Client: The target is a DUF952 domain-containing protein, with this sequence: MIFHIVALTDWTAAPELPYAPASLDSEGFVHCSADRATALAITEAYYRDTPGTLLTVELDEGALTSEVRREGESGGLYPHVHGPLNRGAVVRVWEVVRTPGTPATWEPWQSGDRRAPHGSEEPGAADFS

The starting minibinder is: SEEIKREIRRAMNEFLDLLERSNDPIEIASLMGRIDDEFSEKDEAFGKVLDEAISELLYYVQGKVSKEELKKFIREKLEEYLRQ

Predicted structure:
């Protein structure tokens, strides 16, 4: 499994299309993490104060249609996805819960709206899944 | 088992060595995450130690716990686990 941190507004902006963050245009790839501890550390270091609902998307690397390369410089190789994320590769979506004075945690992402496109829906009816 | 405990001691000593020589919190967290992936399902008691260690590591990333405090915490939890 690999993990991608994304704002809810970005993840849901075009739910019928593969996900293509700004890093794909500016750097040529999507930033991912190989494990939960790394993803949480990145959250604490760089996303603690990011406004709005923050998600971590858990992906089956074997189901991704874009090439995954393990690249990096700081004593490690990190998963970089060289293309958009196909939504069929999503295994789970986590809400990143940020509480002052404690480390960030993950909880199963839930919509308060209960709209048809959320995780309890059939794939063909969803705006995202 | 004593074999798994020896492997765990070896892995956690490697983590403590990295913590001593690295100031990159992402590099440090990545090694902890690999240890968690390898061992947490092999030994339930150690999986709980790793949950506590990861939580303390995140306080370190926040700047609320010093590197020395993190090292001491992990060393004490590891020794407690190995005495069981």
């Amino acid at each position: 499994m690999i993990f991608h941190i994304v704002a809810l507004t970005d993840w849901t902006a075009a739910p019928e299309l593969p996900y293509a963050p700004a890093s794909l245009d500016s750097e040529g790839f999507v930033h991912c993490s190989a494990d939960r501890a790394t993803a949480l550390a990145i959250t604490e270091a760089y996303y603690r104060d990011t406004p709005g609902t923050l998600l971590t998307v858990e992906l089956d690397e074997g189901a991704l249609t874009s090439e995954v390369r393990r690249e990096g410089e700081s004593g490690g190789l990190y998963p970089h996805v060289h293309g958009p994320l196909n939504r069929g590769a999503v295994v789970r979506v986590w809400e990143v819960v940020r509480t002052p004075g404690t480390p960030a945690t993950w909880e199963p992402w839930q919509s308060g709206d209960r709209r048809a496109p959320h995780g309890s829906e059939e794939p063909g009816a969803a705006d995202f899944s | 088992s004593e074999e798994i405990k020896r492997e765990i001691r070896r892995a956690m000593n490697e983590f403590l060595d990295l913590l001593e020589r690295s100031n990159d919190p992402i590099e440090i967290a990545s090694l902890m995450g690999r240890i968690d992936d390898e061992f947490s399902e092999k030994d339930e008691a150690f999986g709980k130690v790793l949950d506590e260690a990861i939580s303390e590591l995140l306080y370190y990333v926040q700047g609320k716990v010093s590197k020395e405090e993190l090292k001491k915490f992990i060393r004490e939890k590891l020794e407690e686990y190995l005495r069981q």

Where do they meet?

Consultant: The binder's second and third helices lie against the target's helix from Arg36 to Tyr46, reaching Tyr78 and the loop around Pro103. All structures and binding effects here come from computation, not experiment.

Client: With the starting design as the reference, the first trial is L58N. In the binder's third helix, Leu58 rests against the target's Leu40, Ala41, Glu44 and Pro103.

Consultant: That is predicted to be very harmful, and no reliable bound arrangement emerges. A shorter, polar side chain probably cannot cover this largely greasy patch.

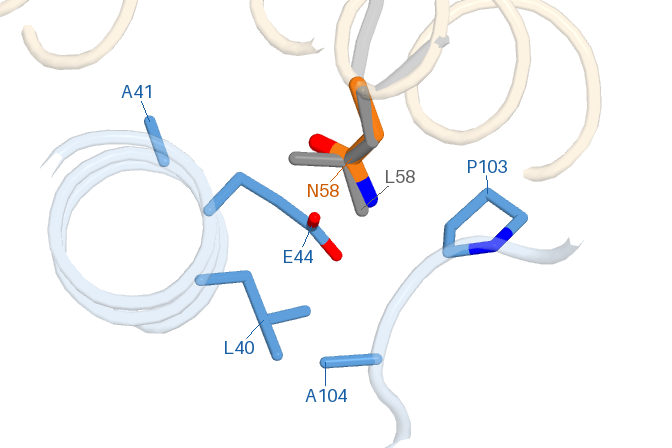
L58N overlaid on the reference pose near Leu40, Ala41, Glu44 and Pro103, with the old side chain gray, the new orange and target residues blue. Throughout, dashed lines are the polar contacts of just the one model drawn; the text goes by what most predictions agree on, which may be fewer bonds.

Client: What about A29Q? Ala29, in the second helix, grazes the target's Asp35, Ala37, Thr38 and Ala41.

Consultant: It gives a far poorer predicted binder, with uncertain placement. The helices likely sit too close for glutamine.

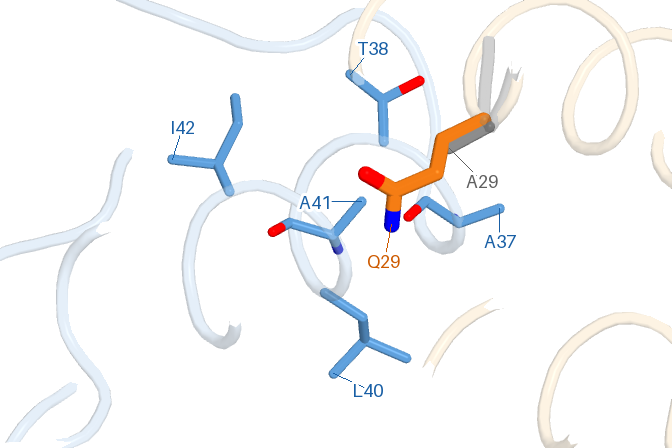
A29Q overlaid on the reference pose near Ala37, Thr38 and Ala41.

Client: And L58W, on that same patch around the target's Leu40?

Consultant: Expect sharply reduced affinity. The binder finds no convincing position. Tryptophan is hydrophobic but bulky, so with the asparagine result this suggests that size matters alongside greasiness.

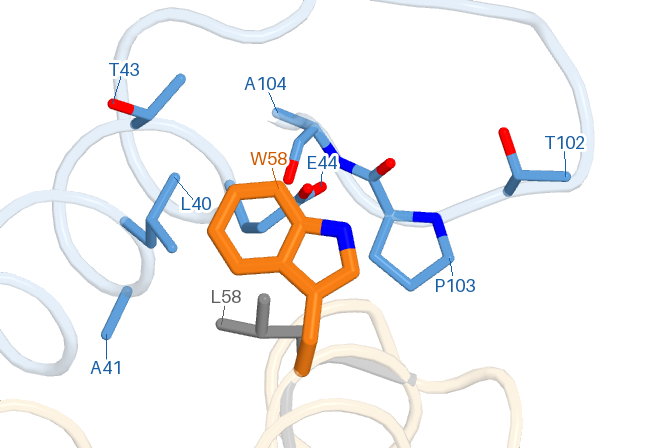
L58W overlaid on the reference pose near Leu40, Glu44 and Pro103.

Client: Next door, Tyr59 lies against the target's Thr102 and Pro103. How does Y59W fare?

Consultant: It is a poorer predicted binder. Tryptophan keeps those partners and adds Gly101, so the contacts don't explain the decline.

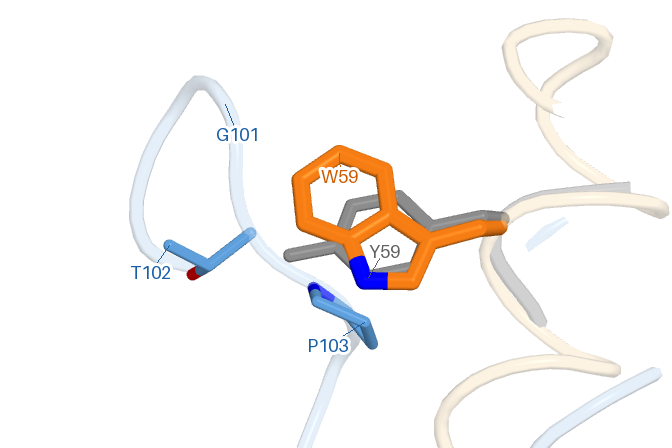
Y59W beside Gly101, Thr102 and Pro103.

Client: Gly33, in the second helix, just brushes the target's Asp35 and Ala37. What does G33A do?

Consultant: The swap is predicted to be strongly harmful, leaving the docking uncertain. Even a methyl group may hold the helices apart.

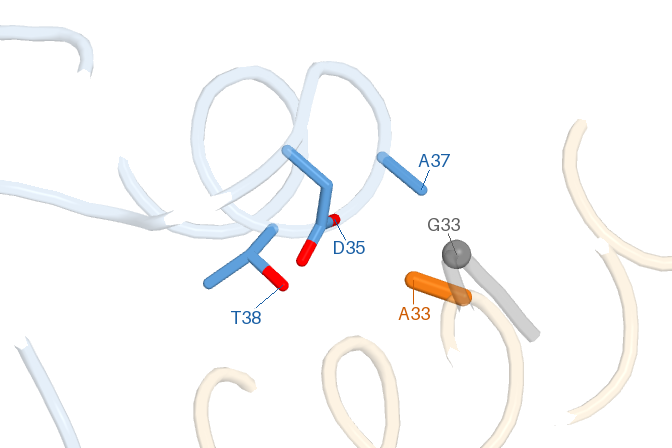
G33A near Asp35, Ala37 and Thr38.

Client: Then comes I26F, also in the second helix. Ile26 meets the target's Ala41, Ile42, Tyr46 and Tyr78.

Consultant: This is expected to enhance affinity and becomes the reference. Phe26 trades Tyr78 for Ala45, which the binder's Val61 releases, and the ring probably fills this hydrophobic hollow better. The binder's Asp36 also gains a salt bridge to the target's Arg36, while Ser30 gains a backbone hydrogen bond with Thr38 and contact with Leu77.

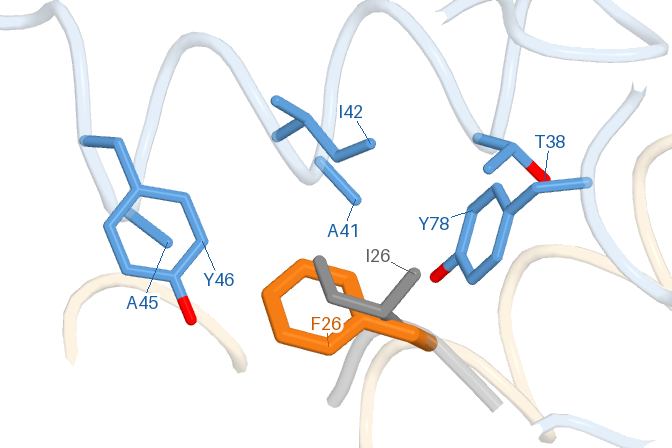
I26F among Ala41, Ile42, Ala45, Tyr46 and Tyr78.

Client: What about I54F, where the third helix touches the target's Ala37?

Consultant: It is a much poorer predicted binder. The ring adds Leu40, and Ser30 bonds to the target's Asp35, but Ser30's previous contacts and the Asp36 salt bridge disappear. The bulk may shift the binder.

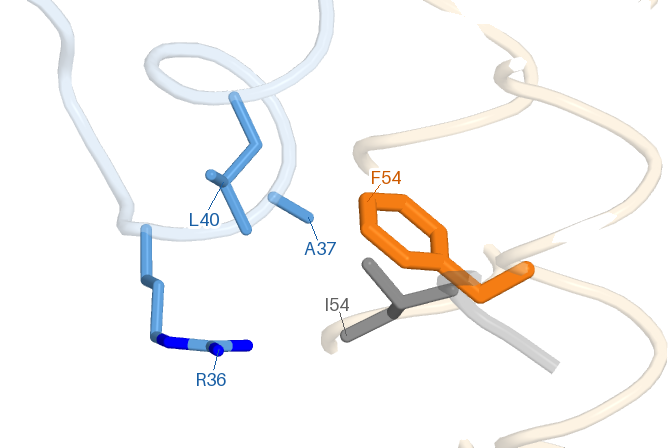
I54F near Arg36, Ala37 and Leu40.

Client: Farther along, Val61 leans on the target's Glu44. How about V61L?

Consultant: Affinity is expected to fall steeply. Leucine contacts Ala41 instead, while the binder's Leu58 loses Ala41 and Ser30 loses its Thr38 bond. The longer side chain seems to crowd its neighbor.

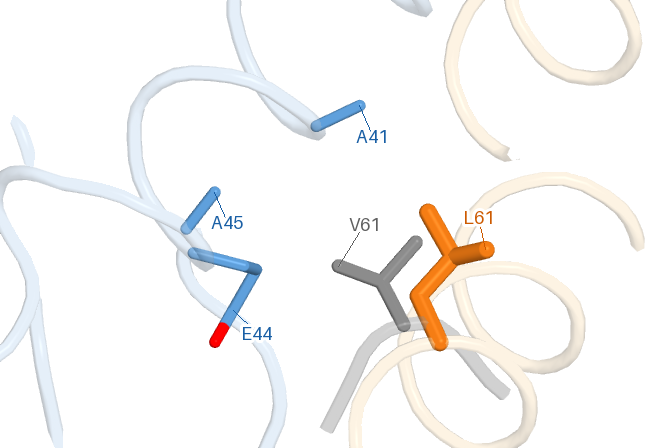
V61L near Ala41, Glu44 and Ala45.

Client: The binder's Asp36, in the second helix, pairs with the target's Arg36. What happens with D36N?

Consultant: That is predicted to be very harmful, and no trustworthy complex forms. Asparagine is similar in size but neutral, which points to the negative charge as important.

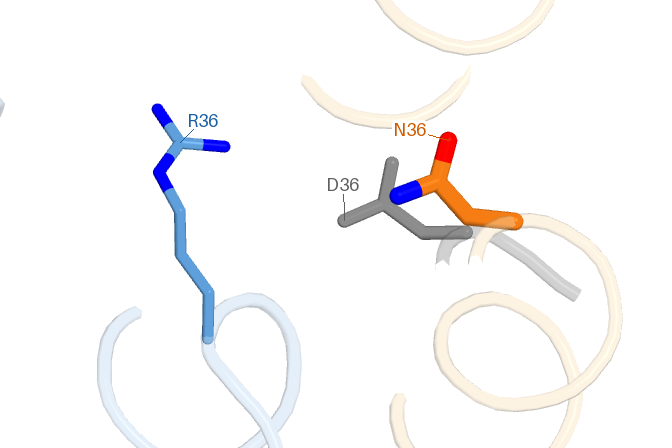
D36N near the target's Arg36.

Client: And E3R? Glu3, in the first helix, has no lasting contact with the target.

Consultant: It is predicted to be harmless, with no gain, so the reference stays. Arginine makes no lasting contact either, presumably being too distant.

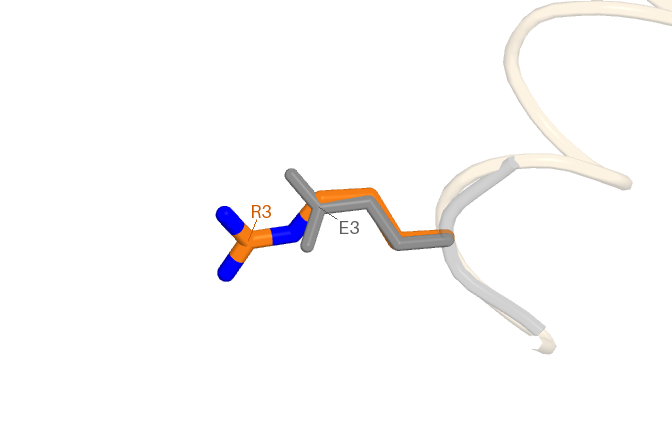
E3R, with no target residue close enough to draw.

Client: Now G33A returns with Phe26 present, the glycine still skimming the target's Asp35 and Ala37.

Consultant: Again it is a far poorer predicted binder. Alanine presses on Asp35, the Ser30 bond to Thr38 goes, and the binder's Asp36 and Asp51 both lose their salt bridges to the target's Arg36. That fits a gap too narrow for a side chain.

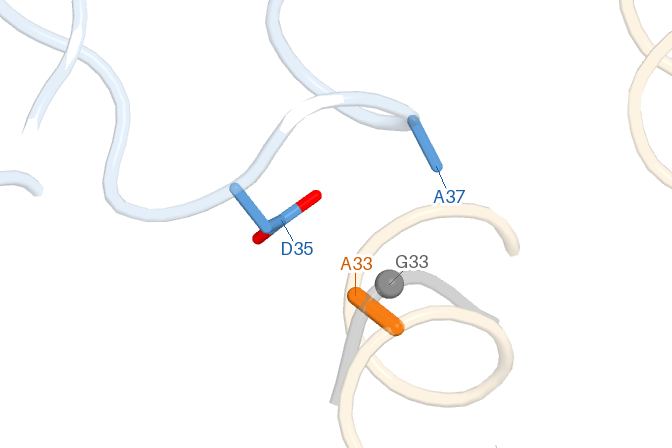
G33A beside Asp35 and Ala37.

Client: What of F26Y? Phe26 nestles among the target's Ala41, Ile42, Ala45 and Tyr46.

Consultant: The swap is expected to reduce affinity greatly. Tyrosine retains only Ile42, and Ser30 loses Leu77. The hollow probably offers neither room nor a partner for the hydroxyl.

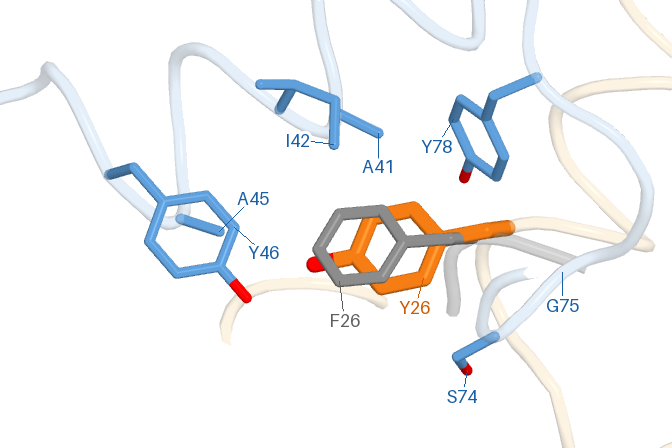
F26Y near Ala41, Ile42, Ala45 and Tyr46.

Client: In the third helix, Gln62 hydrogen-bonds to the target's Glu44 and the Thr102 backbone. What does Q62R do?

Consultant: It is predicted to be helpful, and the reference now carries both I26F and Q62R. Arg62 forms a salt bridge with Glu44 and lies against Arg48. That pairing apparently outweighs the nearby like charge, the lost Thr102 bond and Ser30's loss of Leu77.

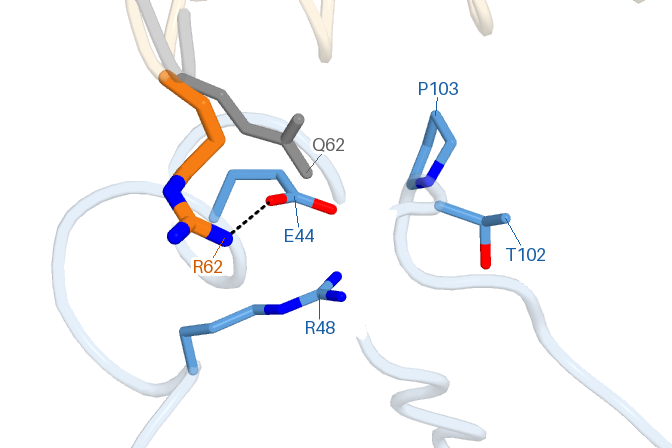
Q62R near Glu44, Arg48 and Thr102.

Client: Asp24, in a binder loop, hydrogen-bonds to the backbone of the target's Gly75. How does D24Y compare?

Consultant: Predicted affinity is about the same, and the reference stands. Tyrosine only grazes Ser74, Leu77 and Tyr78, while Ser30 regains Leu77. The old bond may be dispensable, or offset by these contacts.

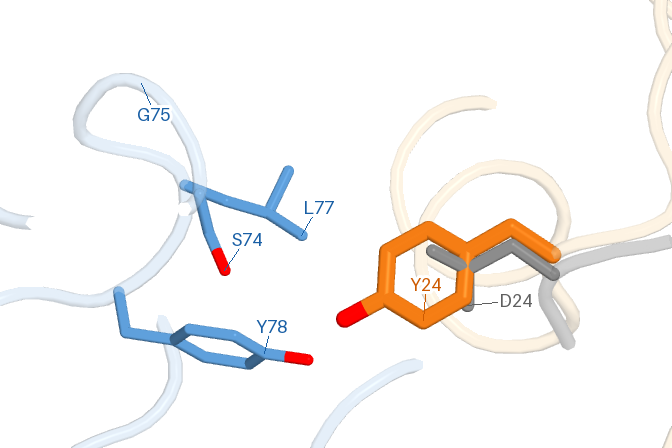
D24Y near Ser74, Gly75, Leu77 and Tyr78.

Client: And R62H, replacing the arginine that bridges to the target's Glu44 and touches Arg48?

Consultant: That is predicted to be harmful. Histidine touches both and hydrogen-bonds to Glu44, but the salt bridge is gone. Like glutamine it is mostly uncharged, suggesting that positive charge is arginine's advantage.

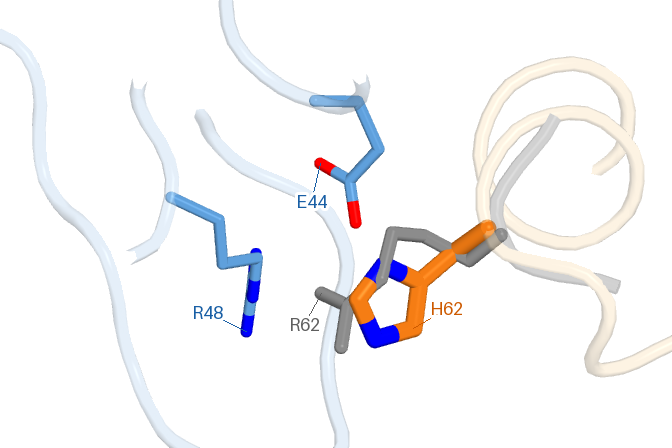
R62H beside Glu44 and Arg48.

Client: What about F26R? In this reference, Phe26 touches the target's Ser74 as well as its hydrophobic hollow.

Consultant: The result is a much poorer predicted binder. Arginine contacts Ile42 and Tyr78 and bridges to Glu73, but abandons most of the hollow, and both salt bridges to the target's Arg36 vanish. The new charge pair probably cannot repay those losses.

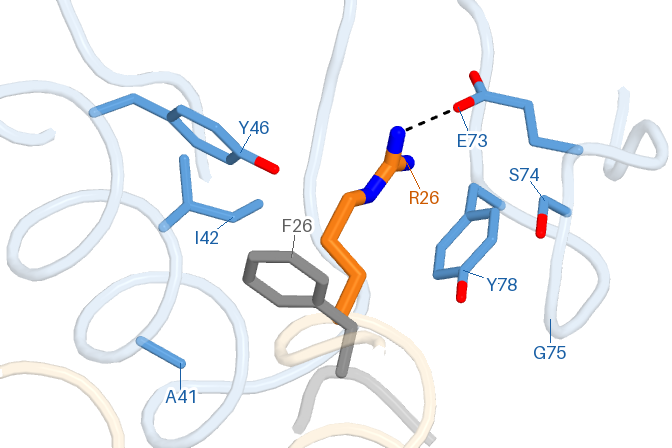
F26R near Ile42, Tyr46, Glu73 and Tyr78.

Client: And F26P, at that same hollow by the target's Ile42 and Tyr46?

Consultant: A large drop in affinity is expected. Proline reaches only Tyr78, and the Arg36 bridges again break. It is likely too small for the space and may distort the helix.

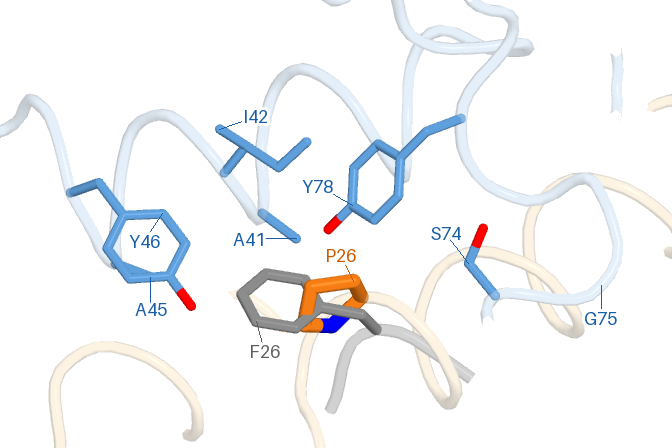
F26P near Ile42, Tyr46 and Tyr78.

Client: Met32, in the second helix, hardly reaches the target's Ala37. What does M32L change?

Consultant: It is predicted to be harmless but no better, and is not kept. Leucine has no consistent target contact, so this position probably contributes little.

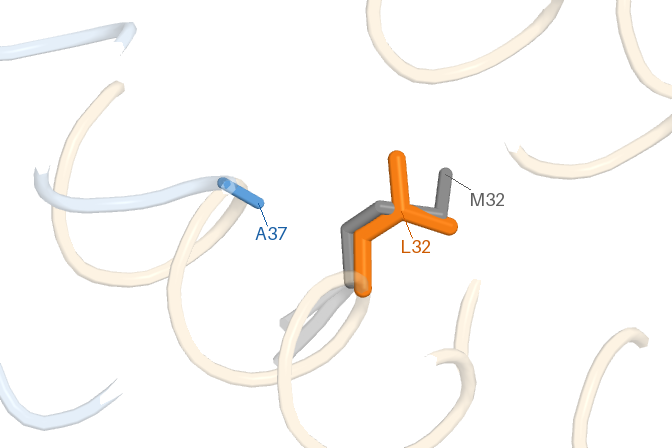
M32L near Ala37.

Client: How about S30R? In that helix, Ser30 now only skims the target's Asp35, Thr38 and Gly75.

Consultant: Expected affinity barely moves, so the reference holds. Arginine lies against Leu77 and hydrogen-bonds to its backbone, perhaps gaining only enough to pay for restraining a flexible side chain.

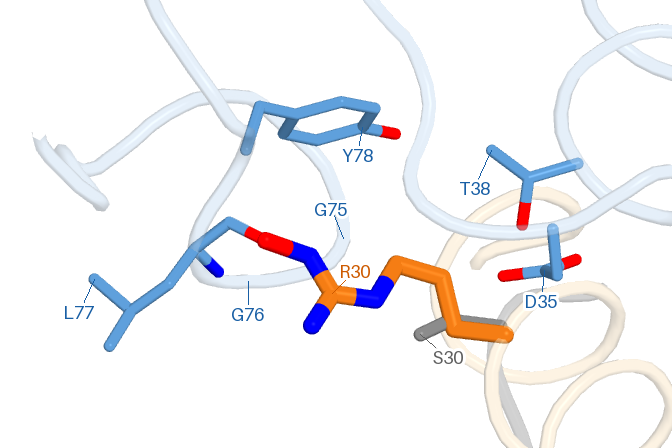
S30R near Asp35, Thr38, Gly75 and Leu77.

Client: Which design comes out best overall?

Consultant: The one carrying I26F and Q62R, a better predicted binder than the start, with a confidently modelled interface: SEEIKREIRRAMNEFLDLLERSNDPFEIASLMGRIDDEFSEKDEAFGKVLDEAISELLYYVRGKVSKEELKKFIREKLEEYLRQ

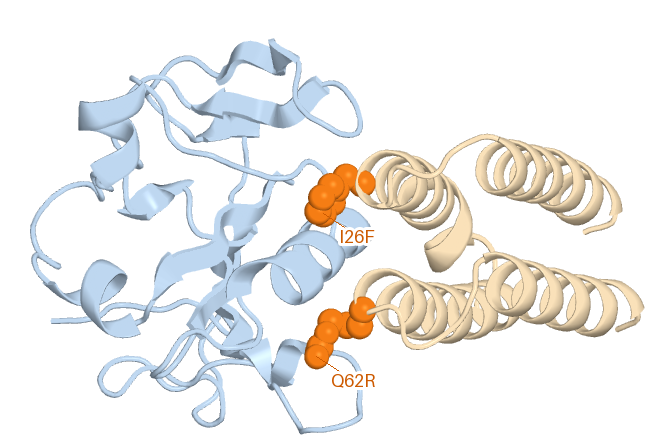
The final complex, with the target pale blue, the binder pale orange and the side chains of I26F and Q62R as orange spheres.

Client: So what does this target want from a binder?

Consultant: The predictions favor closely fitting hydrophobic side chains along its Arg36 to Tyr46 helix. Binder Phe26 fills the hollow at Ala41, Ile42, Ala45 and Tyr46, Leu58 covers the Leu40 patch, Ile54 meets Ala37, and Tyr59 rests on Pro103. They also favor opposite charges at either end: binder Asp36 and Asp51 facing the target's Arg36, and Arg62 facing Glu44, although Asp51 is never swapped on its own.

They favor keeping Ala29 and Gly33 small, and avoiding extra bulk at 54, 58, 59 and 61, polar groups or proline at 26, asparagine at 58, and loss of charge at 36 or 62. Binder positions 3, 24, 30 and 32 tolerate the swaps tried, without predicted gain.